Student: What is the target, and where does the binder sit on it?

Tutor: It is a PilZ domain-containing protein from Hyphomicrobiales. The site is a patch of strands and loops, met by a small binder with two helices.

Student: The target sequence is MARVKPPQERRREERQRTRLRSGKIVNLDGRFVVECQFIDIAPHGAKIRVREALYMPERFWLFDDHYARALLARLAWRKGREFGVEFIIDPTVIPLDEERLAHLAGKYYSL

The starting binder is SRLEEDIEFLIKSYAYLARRAIRKMRERGGSTPEEEREVALRKARALQAAIRRLERRDAEAQQ

Structure prediction before any mutation:
């Protein structure tokens, strides 16, 4: 007989589904840096894995391909190619405009 | 449904971002209720735009 999953397991399944989502690290000026994958995502932040061991800026746009949106983020911690990031608000940072967002949404840098 | 789950997550995400933005405004030296309302409205508009993008993608996938 099928078991009813507890709420905690449902939340874990939700997080696991996000681990397969692609994303993009973008400089504050709008330039692409590197592709990443979301290991986990929550309203306040994310855990990501970058494709290559490259220099990561302290603050950047994290573009979420699934939602086609960019969130301002800061690097909270790193371990190898895995990074913990926190979503932040900074009114002095100029948001990416719609043309740039549309361009990012249509690009597949790893193809 | 998957679309409903995605919309629910987006609602939680933008609610968090709005609360964080207002908290930061208050920490910098206060803000007026009108300024705080405007920040919340901007986040609500961003949420609406994100939901519309999801709905368009979902409709296209059904063709």
């Amino acid at each position: 007989m099928a078991r009813v999953k507890p709420p905690q397991e449902r939340r874990r399944e939700e997080r696991q589904r996000t681990r397969l989502r692609s994303g993009k690290i973008v400089n504050l000026d709008g330039r692409f840096v590197v592709e990443c994958q979301f290991i986990d995502i929550a309203p306040h932040g994310a855990k990501i894995r970058v494709r290559e061991a490259l220099y990561m800026p302290e603050r950047f746009w994290l573009f979420d391909d699934h939602y086609a949106r960019a969130l301002l983020a800061r690097l909270a911690w790193r371990k190898g190619r895995e990074f913990g990031v926190e979503f932040i608000i900074d009114p002095t940072v100029i948001p990416l405009d719609e043309e740039r967002l549309a361009h990012l949404a249509g690009k597949y840098y790893s193809l | 449904s998957r679309l409903e789950e995605d919309i629910e997550f987006l609602i939680k995400s933008y609610a968090y971002l709005a609360r964080r933005a207002i908290r930061k405004m208050r920490e910098r030296g206060g803000s007026t209720p009108e300024e705080e309302r405007e920040v919340a409205l901007r986040k609500a508009r961003a949420l609406q735009a994100a939901i519309r993008r999801l709905e368009r993608r979902d409709a296209e996938a059904q063709q």

How do they meet?

Tutor: Binder helix 1 lies across target P43, Y67 and I89, while helix 2 reaches the backbone of target H66 and A68. All structures and outcomes here are computed, with binding judged from predicted interfaces rather than measured. Each mutant is compared with the reference, the best binder so far.

Student: What does D6N+S13A+Y14V+R28W do to the starting binder?

Tutor: It is predicted to weaken binding. Binder D6 hydrogen-bonds to target H66 and binder S13 to target R69, while the other two residues only graze the surface. Losing the charge or the hydroxyl may matter, but the mutant has no reliable pose to show which.

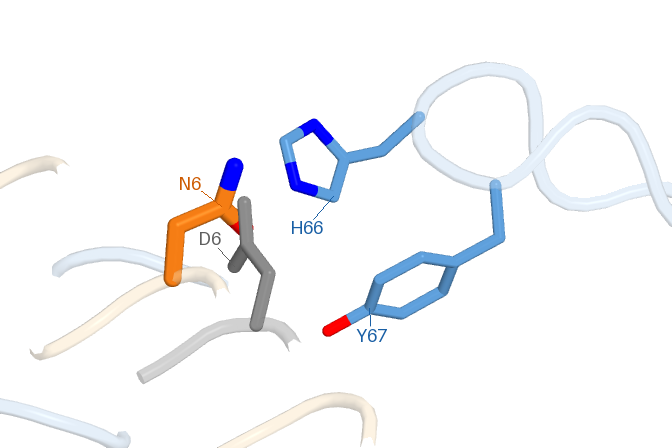
D6N overlaid on the reference pose near target H66 and Y67, with the old side chain gray, the new one orange and target residues blue. Here and below, any dashes link polar atoms that lie close in one sampled model; only those that persist from model to model count as bonds in the text.

Student: And S13G+Y16F+R20M+R57Y?

Tutor: Predicted affinity decreases. The mutant gives up side chains that hydrogen-bond to target R69 and H66, plus binder R20's salt bridge to target E86. Glycine may also loosen the helix. Its placement is uncertain, and no single mutation can be blamed.

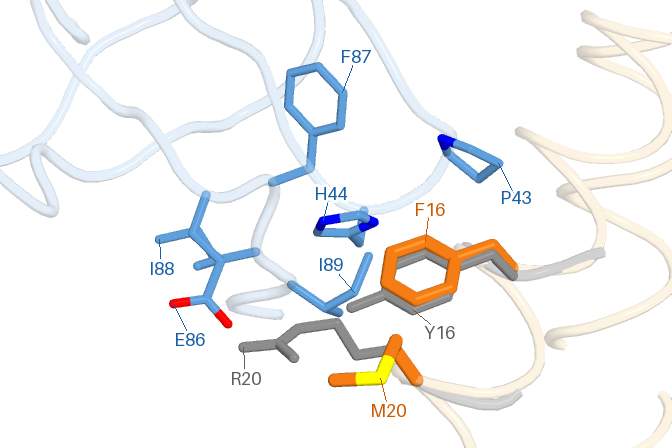
Y16F and R20M overlaid on the reference pose near target P43, H44, E86 and F87.

Student: What about D6S alone?

Tutor: The modelled interaction gets weaker. Binder D6 rests against target H66 and Y67 as well as hydrogen-bonding to H66. Serine is shorter and uncharged, so it probably cannot do the same job, though its own contacts are unresolved.

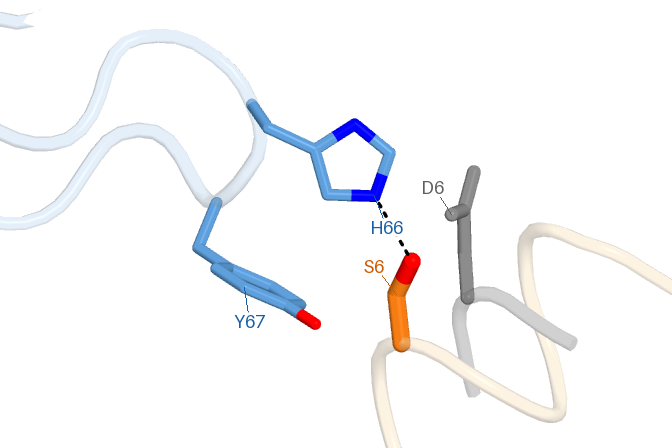
D6S beside target H66 and Y67.

Student: How does E4A+Y16W+R20Q+A50D fare?

Tutor: Predicted affinity increases greatly, and this becomes the reference. Binder W16 covers target P43 and H44 as tyrosine did, and binder K12 now reaches P43. Binder Q20 gives up the salt bridge to target E86 and the hydrogen bond to F87's backbone, so those links are dispensable here. Binder D50 brushes target R69, perhaps a favorable pairing of charges, while A4 makes no lasting contact. The credit belongs to the set.

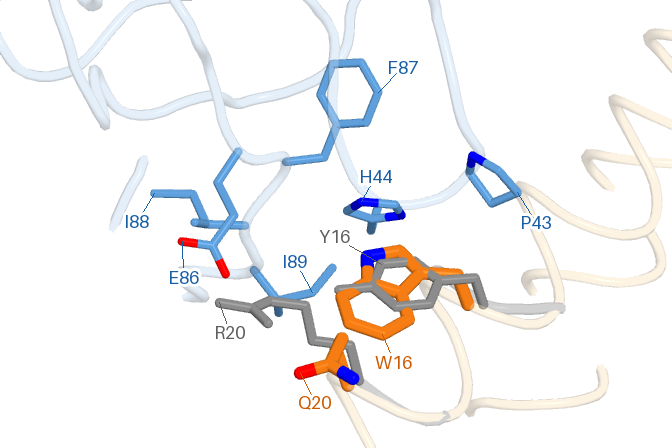
Y16W and R20Q near target P43, H44, E86, F87 and I89.

Student: What happens with R28Y?

Tutor: It is predicted to be very damaging, leaving no dependable pose. Binder R28 only skims target P91, so the contacts do not explain an effect this large.

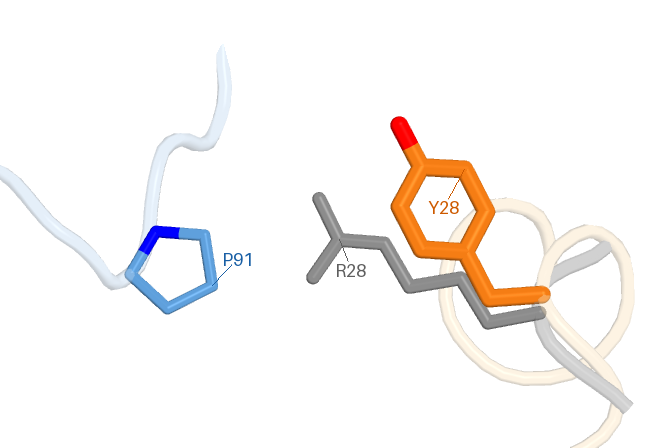
R28Y overlaid on the reference pose near target P91.

Student: And L10A?

Tutor: The modelled interaction gets much weaker. Binder L10 lies against target Y67 and R69. Alanine's lone methyl probably leaves a gap there, and the binder can no longer be placed with confidence.

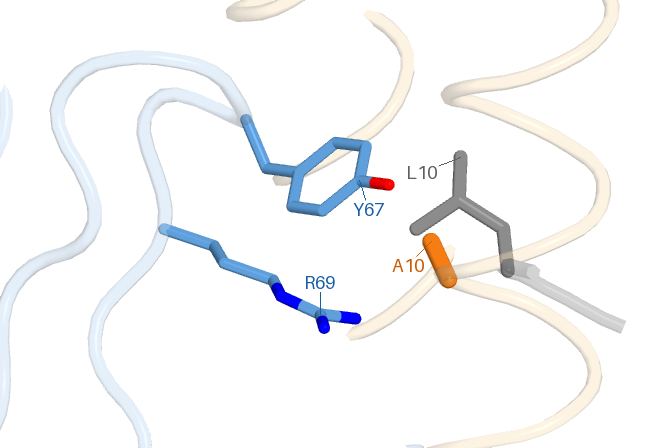
L10A beside target Y67 and R69.

Student: What about E5V+D6N+L10M+R28E?

Tutor: Predicted affinity decreases sharply. Binder M10 keeps leucine's partners, and N6 still hydrogen-bonds to target H66, but loses the bond that D6 makes to Y67 in this reference. Binder E28 loses the light touch on target P91, and V5 stays clear. Binder W16 leaves target P43 while S13 meets it, and binder L17 meets target F87. Helix 1 seems to settle differently, and the added contacts do not compensate.

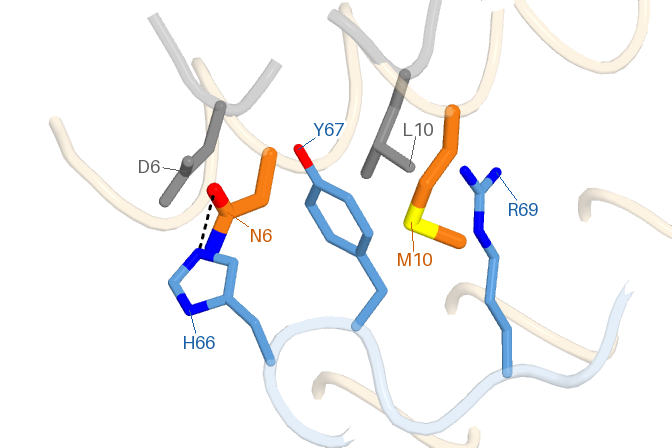
D6N and L10M beside target H66, Y67 and R69.

Student: What does L47A do?

Tutor: It is predicted to be advantageous, and is carried forward. Neither leucine nor alanine at this helix 2 position has a lasting contact with the target, so any benefit is presumably indirect.

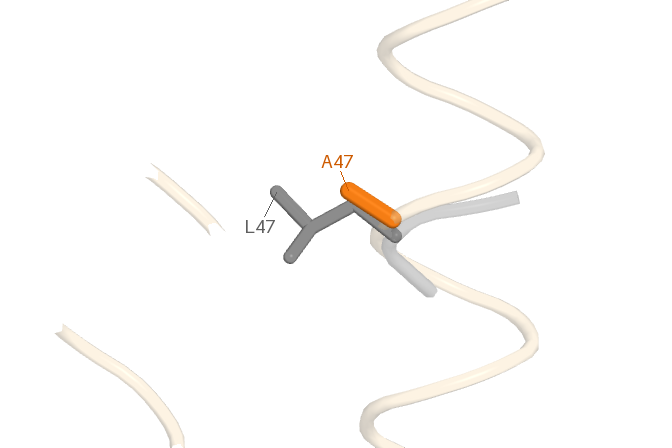
L47A, with no target residue close enough to draw.

Student: How about W16Y+K24L+E38K+R42V?

Tutor: The modelled interaction gets stronger, giving a new reference. Binder Y16 keeps target P43 and H44, and adds packing against F87 and a hydrogen bond to its backbone, a job suited to tyrosine's hydroxyl. Where binder K24 grazed target I89, L24 rests on P91, one nonpolar surface against another. Binder K38 and V42 stay off the interface. Both new contacts could help, but neither is tested alone.

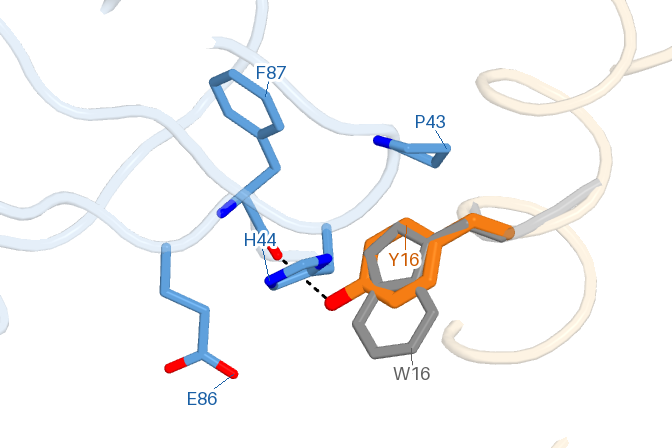
W16Y beside target P43, H44, E86 and F87.

Student: And L10V?

Tutor: It is predicted to weaken binding severely, with no trustworthy pose. Valine is nonpolar but shorter than leucine, so it may fall short of target Y67 and R69. Its branching next to the backbone also suits a helix less well.

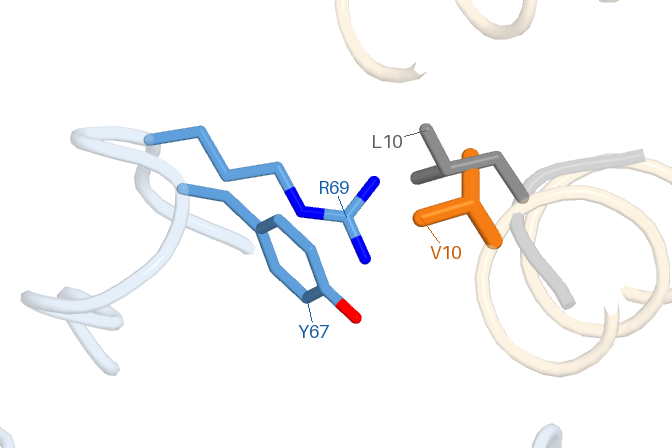
L10V beside target Y67 and R69.

Student: What happens with F9I?

Tutor: Predicted affinity decreases steeply. The ring of binder F9 spans target I41, A42, P43 and Y67. Isoleucine keeps the nonpolar character but lacks that broad, flat face, which may be why no convincing pose emerges.

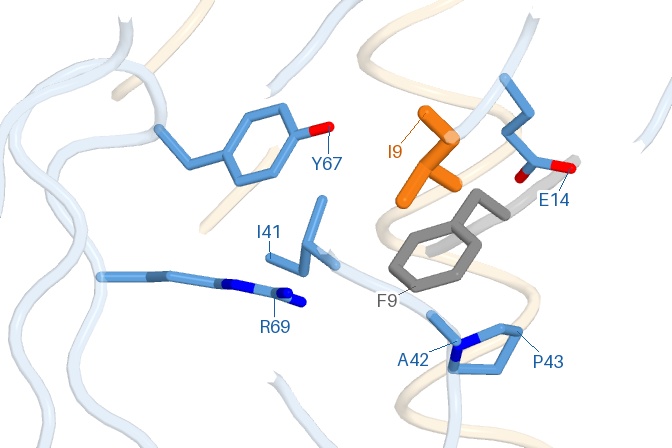
F9I near target I41, A42, P43 and Y67.

Student: What about F9H+L10I+Y16T+R53W?

Tutor: The set is predicted to be highly damaging. Binder position 9 gets a smaller, more polar ring, position 10 changes shape, and position 16 loses the ring that covers target P43, H44 and F87. Binder R53 only brushes target Y67 and A68 in the reference. With the pose unresolved, these effects cannot be separated.

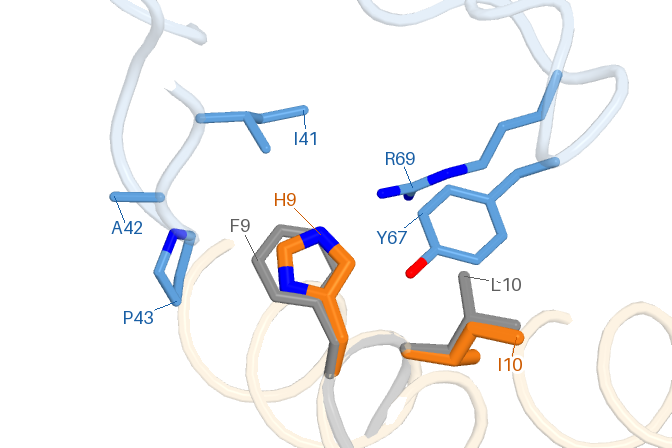
F9H and L10I overlaid on the reference pose near target I41, A42, P43, Y67 and R69.

Student: And F9I+L17V+K43W+L54A?

Tutor: The modelled interaction gets far weaker, again without a credible pose. F9I does that alone, so we learn little about the rest. The mutant also shortens binder L17 and L54, which lean on target I89 and Y67, and puts a bulky ring at binder position 43, near I89.

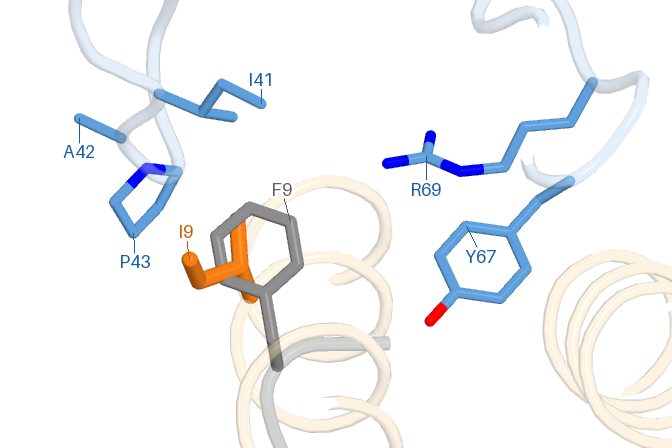
F9I near target I41, A42, P43, Y67 and R69.

Student: What does K43D do?

Tutor: It is predicted to weaken binding greatly. Binder K43 only grazes target I89, and aspartate loses that touch. Binder Y16 also loses both its packing and its hydrogen bond with target F87. A short, negative side chain here may disturb how the neighboring helix sits.

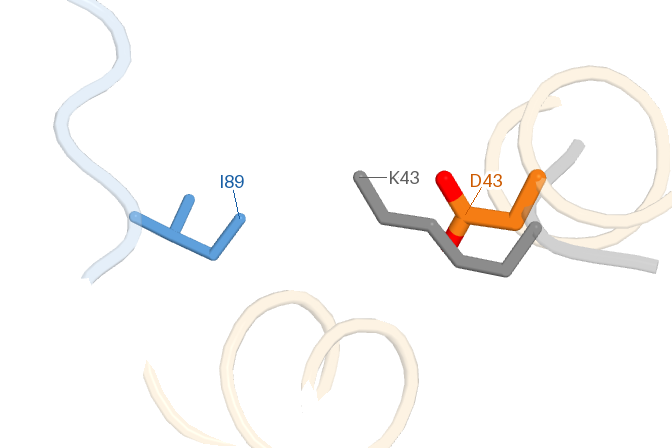
K43D near target I89.

Student: How does L10I fare by itself?

Tutor: Predicted affinity decreases a great deal. Binder I10 keeps target Y67 but loses R69. Binder Y16 leaves target P43 and F87 and hydrogen-bonds to E86 instead, while binder L17 and D50 pick up target F87 and R69. Isoleucine is leucine's isomer, so shape seems to matter as well as size.

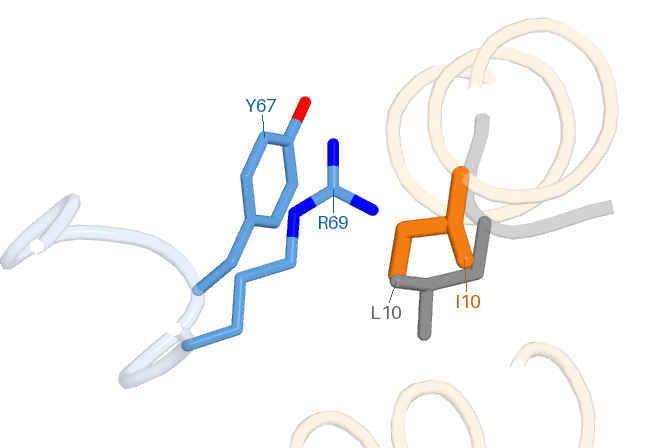
L10I beside target Y67 and R69.

Student: What about A4E+K38E+K43Y+A47L?

Tutor: It is predicted to be tolerated, with about the same outcome, so the reference stays. Binder Y43 brushes target I89 as lysine did, and the other three positions remain off the interface, though binder Y16 stops packing against target F87. Position 43 apparently does not always need a positive charge. Leucine's return at 47 shows no net cost, although the accompanying mutations could mask one.

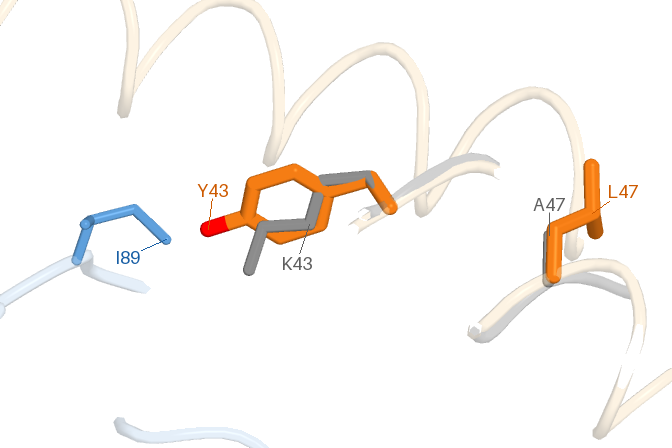
K43Y and A47L, with target I89.

Student: And F9R+L10H+S13E+Y16D?

Tutor: The modelled interaction gets much weaker, and the binder's position is unclear. Charged or polar groups replace the binder side chains that cover target P43 and Y67, and binder S13's hydroxyl, which bonds to target R69, is gone. Burying such groups is probably costly, since they must shed water.

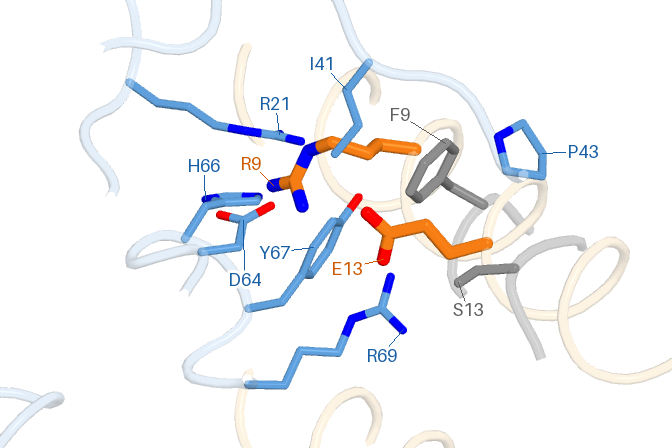
F9R and S13E overlaid on the reference pose near target I41, P43, Y67 and R69.

Student: What happens with L10K+Y16W+A21L+L54F?

Tutor: This is predicted to be severely damaging, with no secure pose. Binder K10 brings a positive charge next to target R69, and W16 lacks the hydroxyl that could reach target F87. Larger residues at binder positions 21 and 54 may crowd target I89 and Y67. Tryptophan at 16 serves in an earlier reference, so lysine is the likelier suspect.

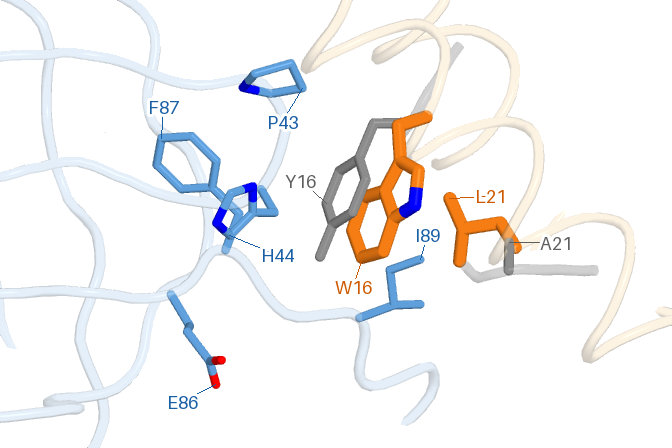
Y16W and A21L near target P43, H44, F87 and I89.

Student: How about F9L+Y16K+Q20S+A21L?

Tutor: Predicted affinity decreases drastically, and the binder adopts a different pose. Binder L9 and K16 make no lasting target contact. Binder L21 rests on target F87 rather than I89, and S20 skims target R69 and L71. Losing both rings plausibly removes what holds helix 1 in place.

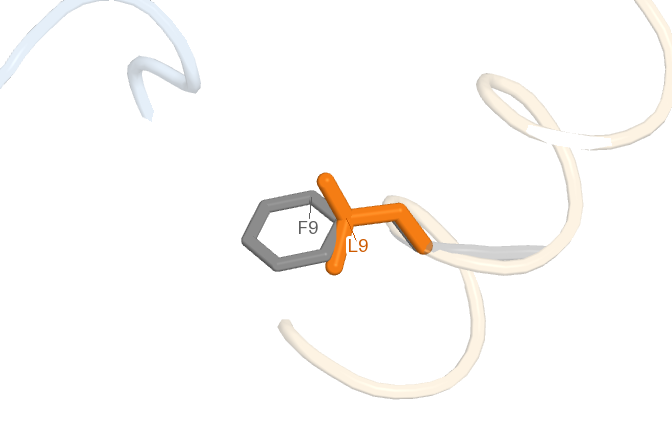
F9L, with the reference binder overlaid on the mutant's pose and no target residue close enough to draw.

Student: Which binder is best overall?

Tutor: The reference reached with W16Y+K24L+E38K+R42V. Relative to the start, it carries E4A+R20Q+K24L+E38K+R42V+L47A+A50D, with tyrosine back at 16. Its modelled interaction is far stronger, and its interface is predicted with confidence.

Its sequence is SRLAEDIEFLIKSYAYLARQAIRLMRERGGSTPEEERKVALVKARAAQADIRRLERRDAEAQQ

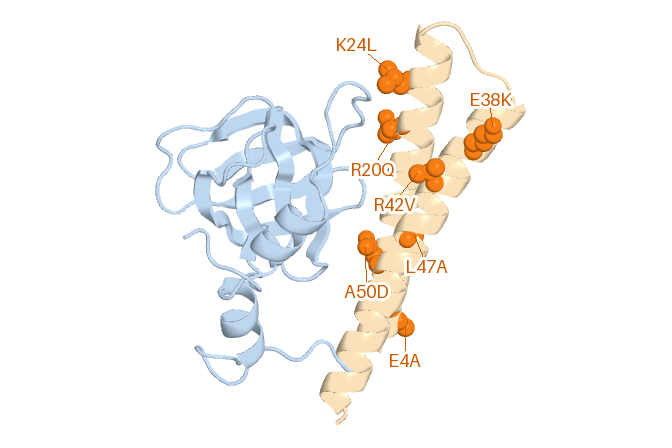
The final complex, with the target pale blue, the binder pale orange and side chains that differ from the start as orange spheres.

Student: So what does this target want from a binder?

Tutor: The predictions favor a closely fitted face on helix 1. Single mutations argue most clearly for three binder residues: phenylalanine at 9 over target I41, A42, P43 and Y67, leucine at 10 against target Y67 and R69, and aspartate at 6 bonding to target H66 and Y67.

With less direct evidence, they favor an aromatic at binder position 16 over target P43 and H44, where tyrosine can also bond to F87's backbone. Binder S13 and R57 supply hydrogen bonds to target R69 and H66, and binder K12 leans on target P43. Nonpolar binder residues complete the face, with L17 and A21 on target I89, L24 on P91 and L54 on Y67. The salt bridge to target E86 is optional.

The predictions disfavor isoleucine at binder position 9, alanine, valine or isoleucine at 10, serine at 6, and charges replacing the central nonpolar residues. They also disfavor tyrosine at 28 and aspartate at 43, so even a position that scarcely meets the target needs care.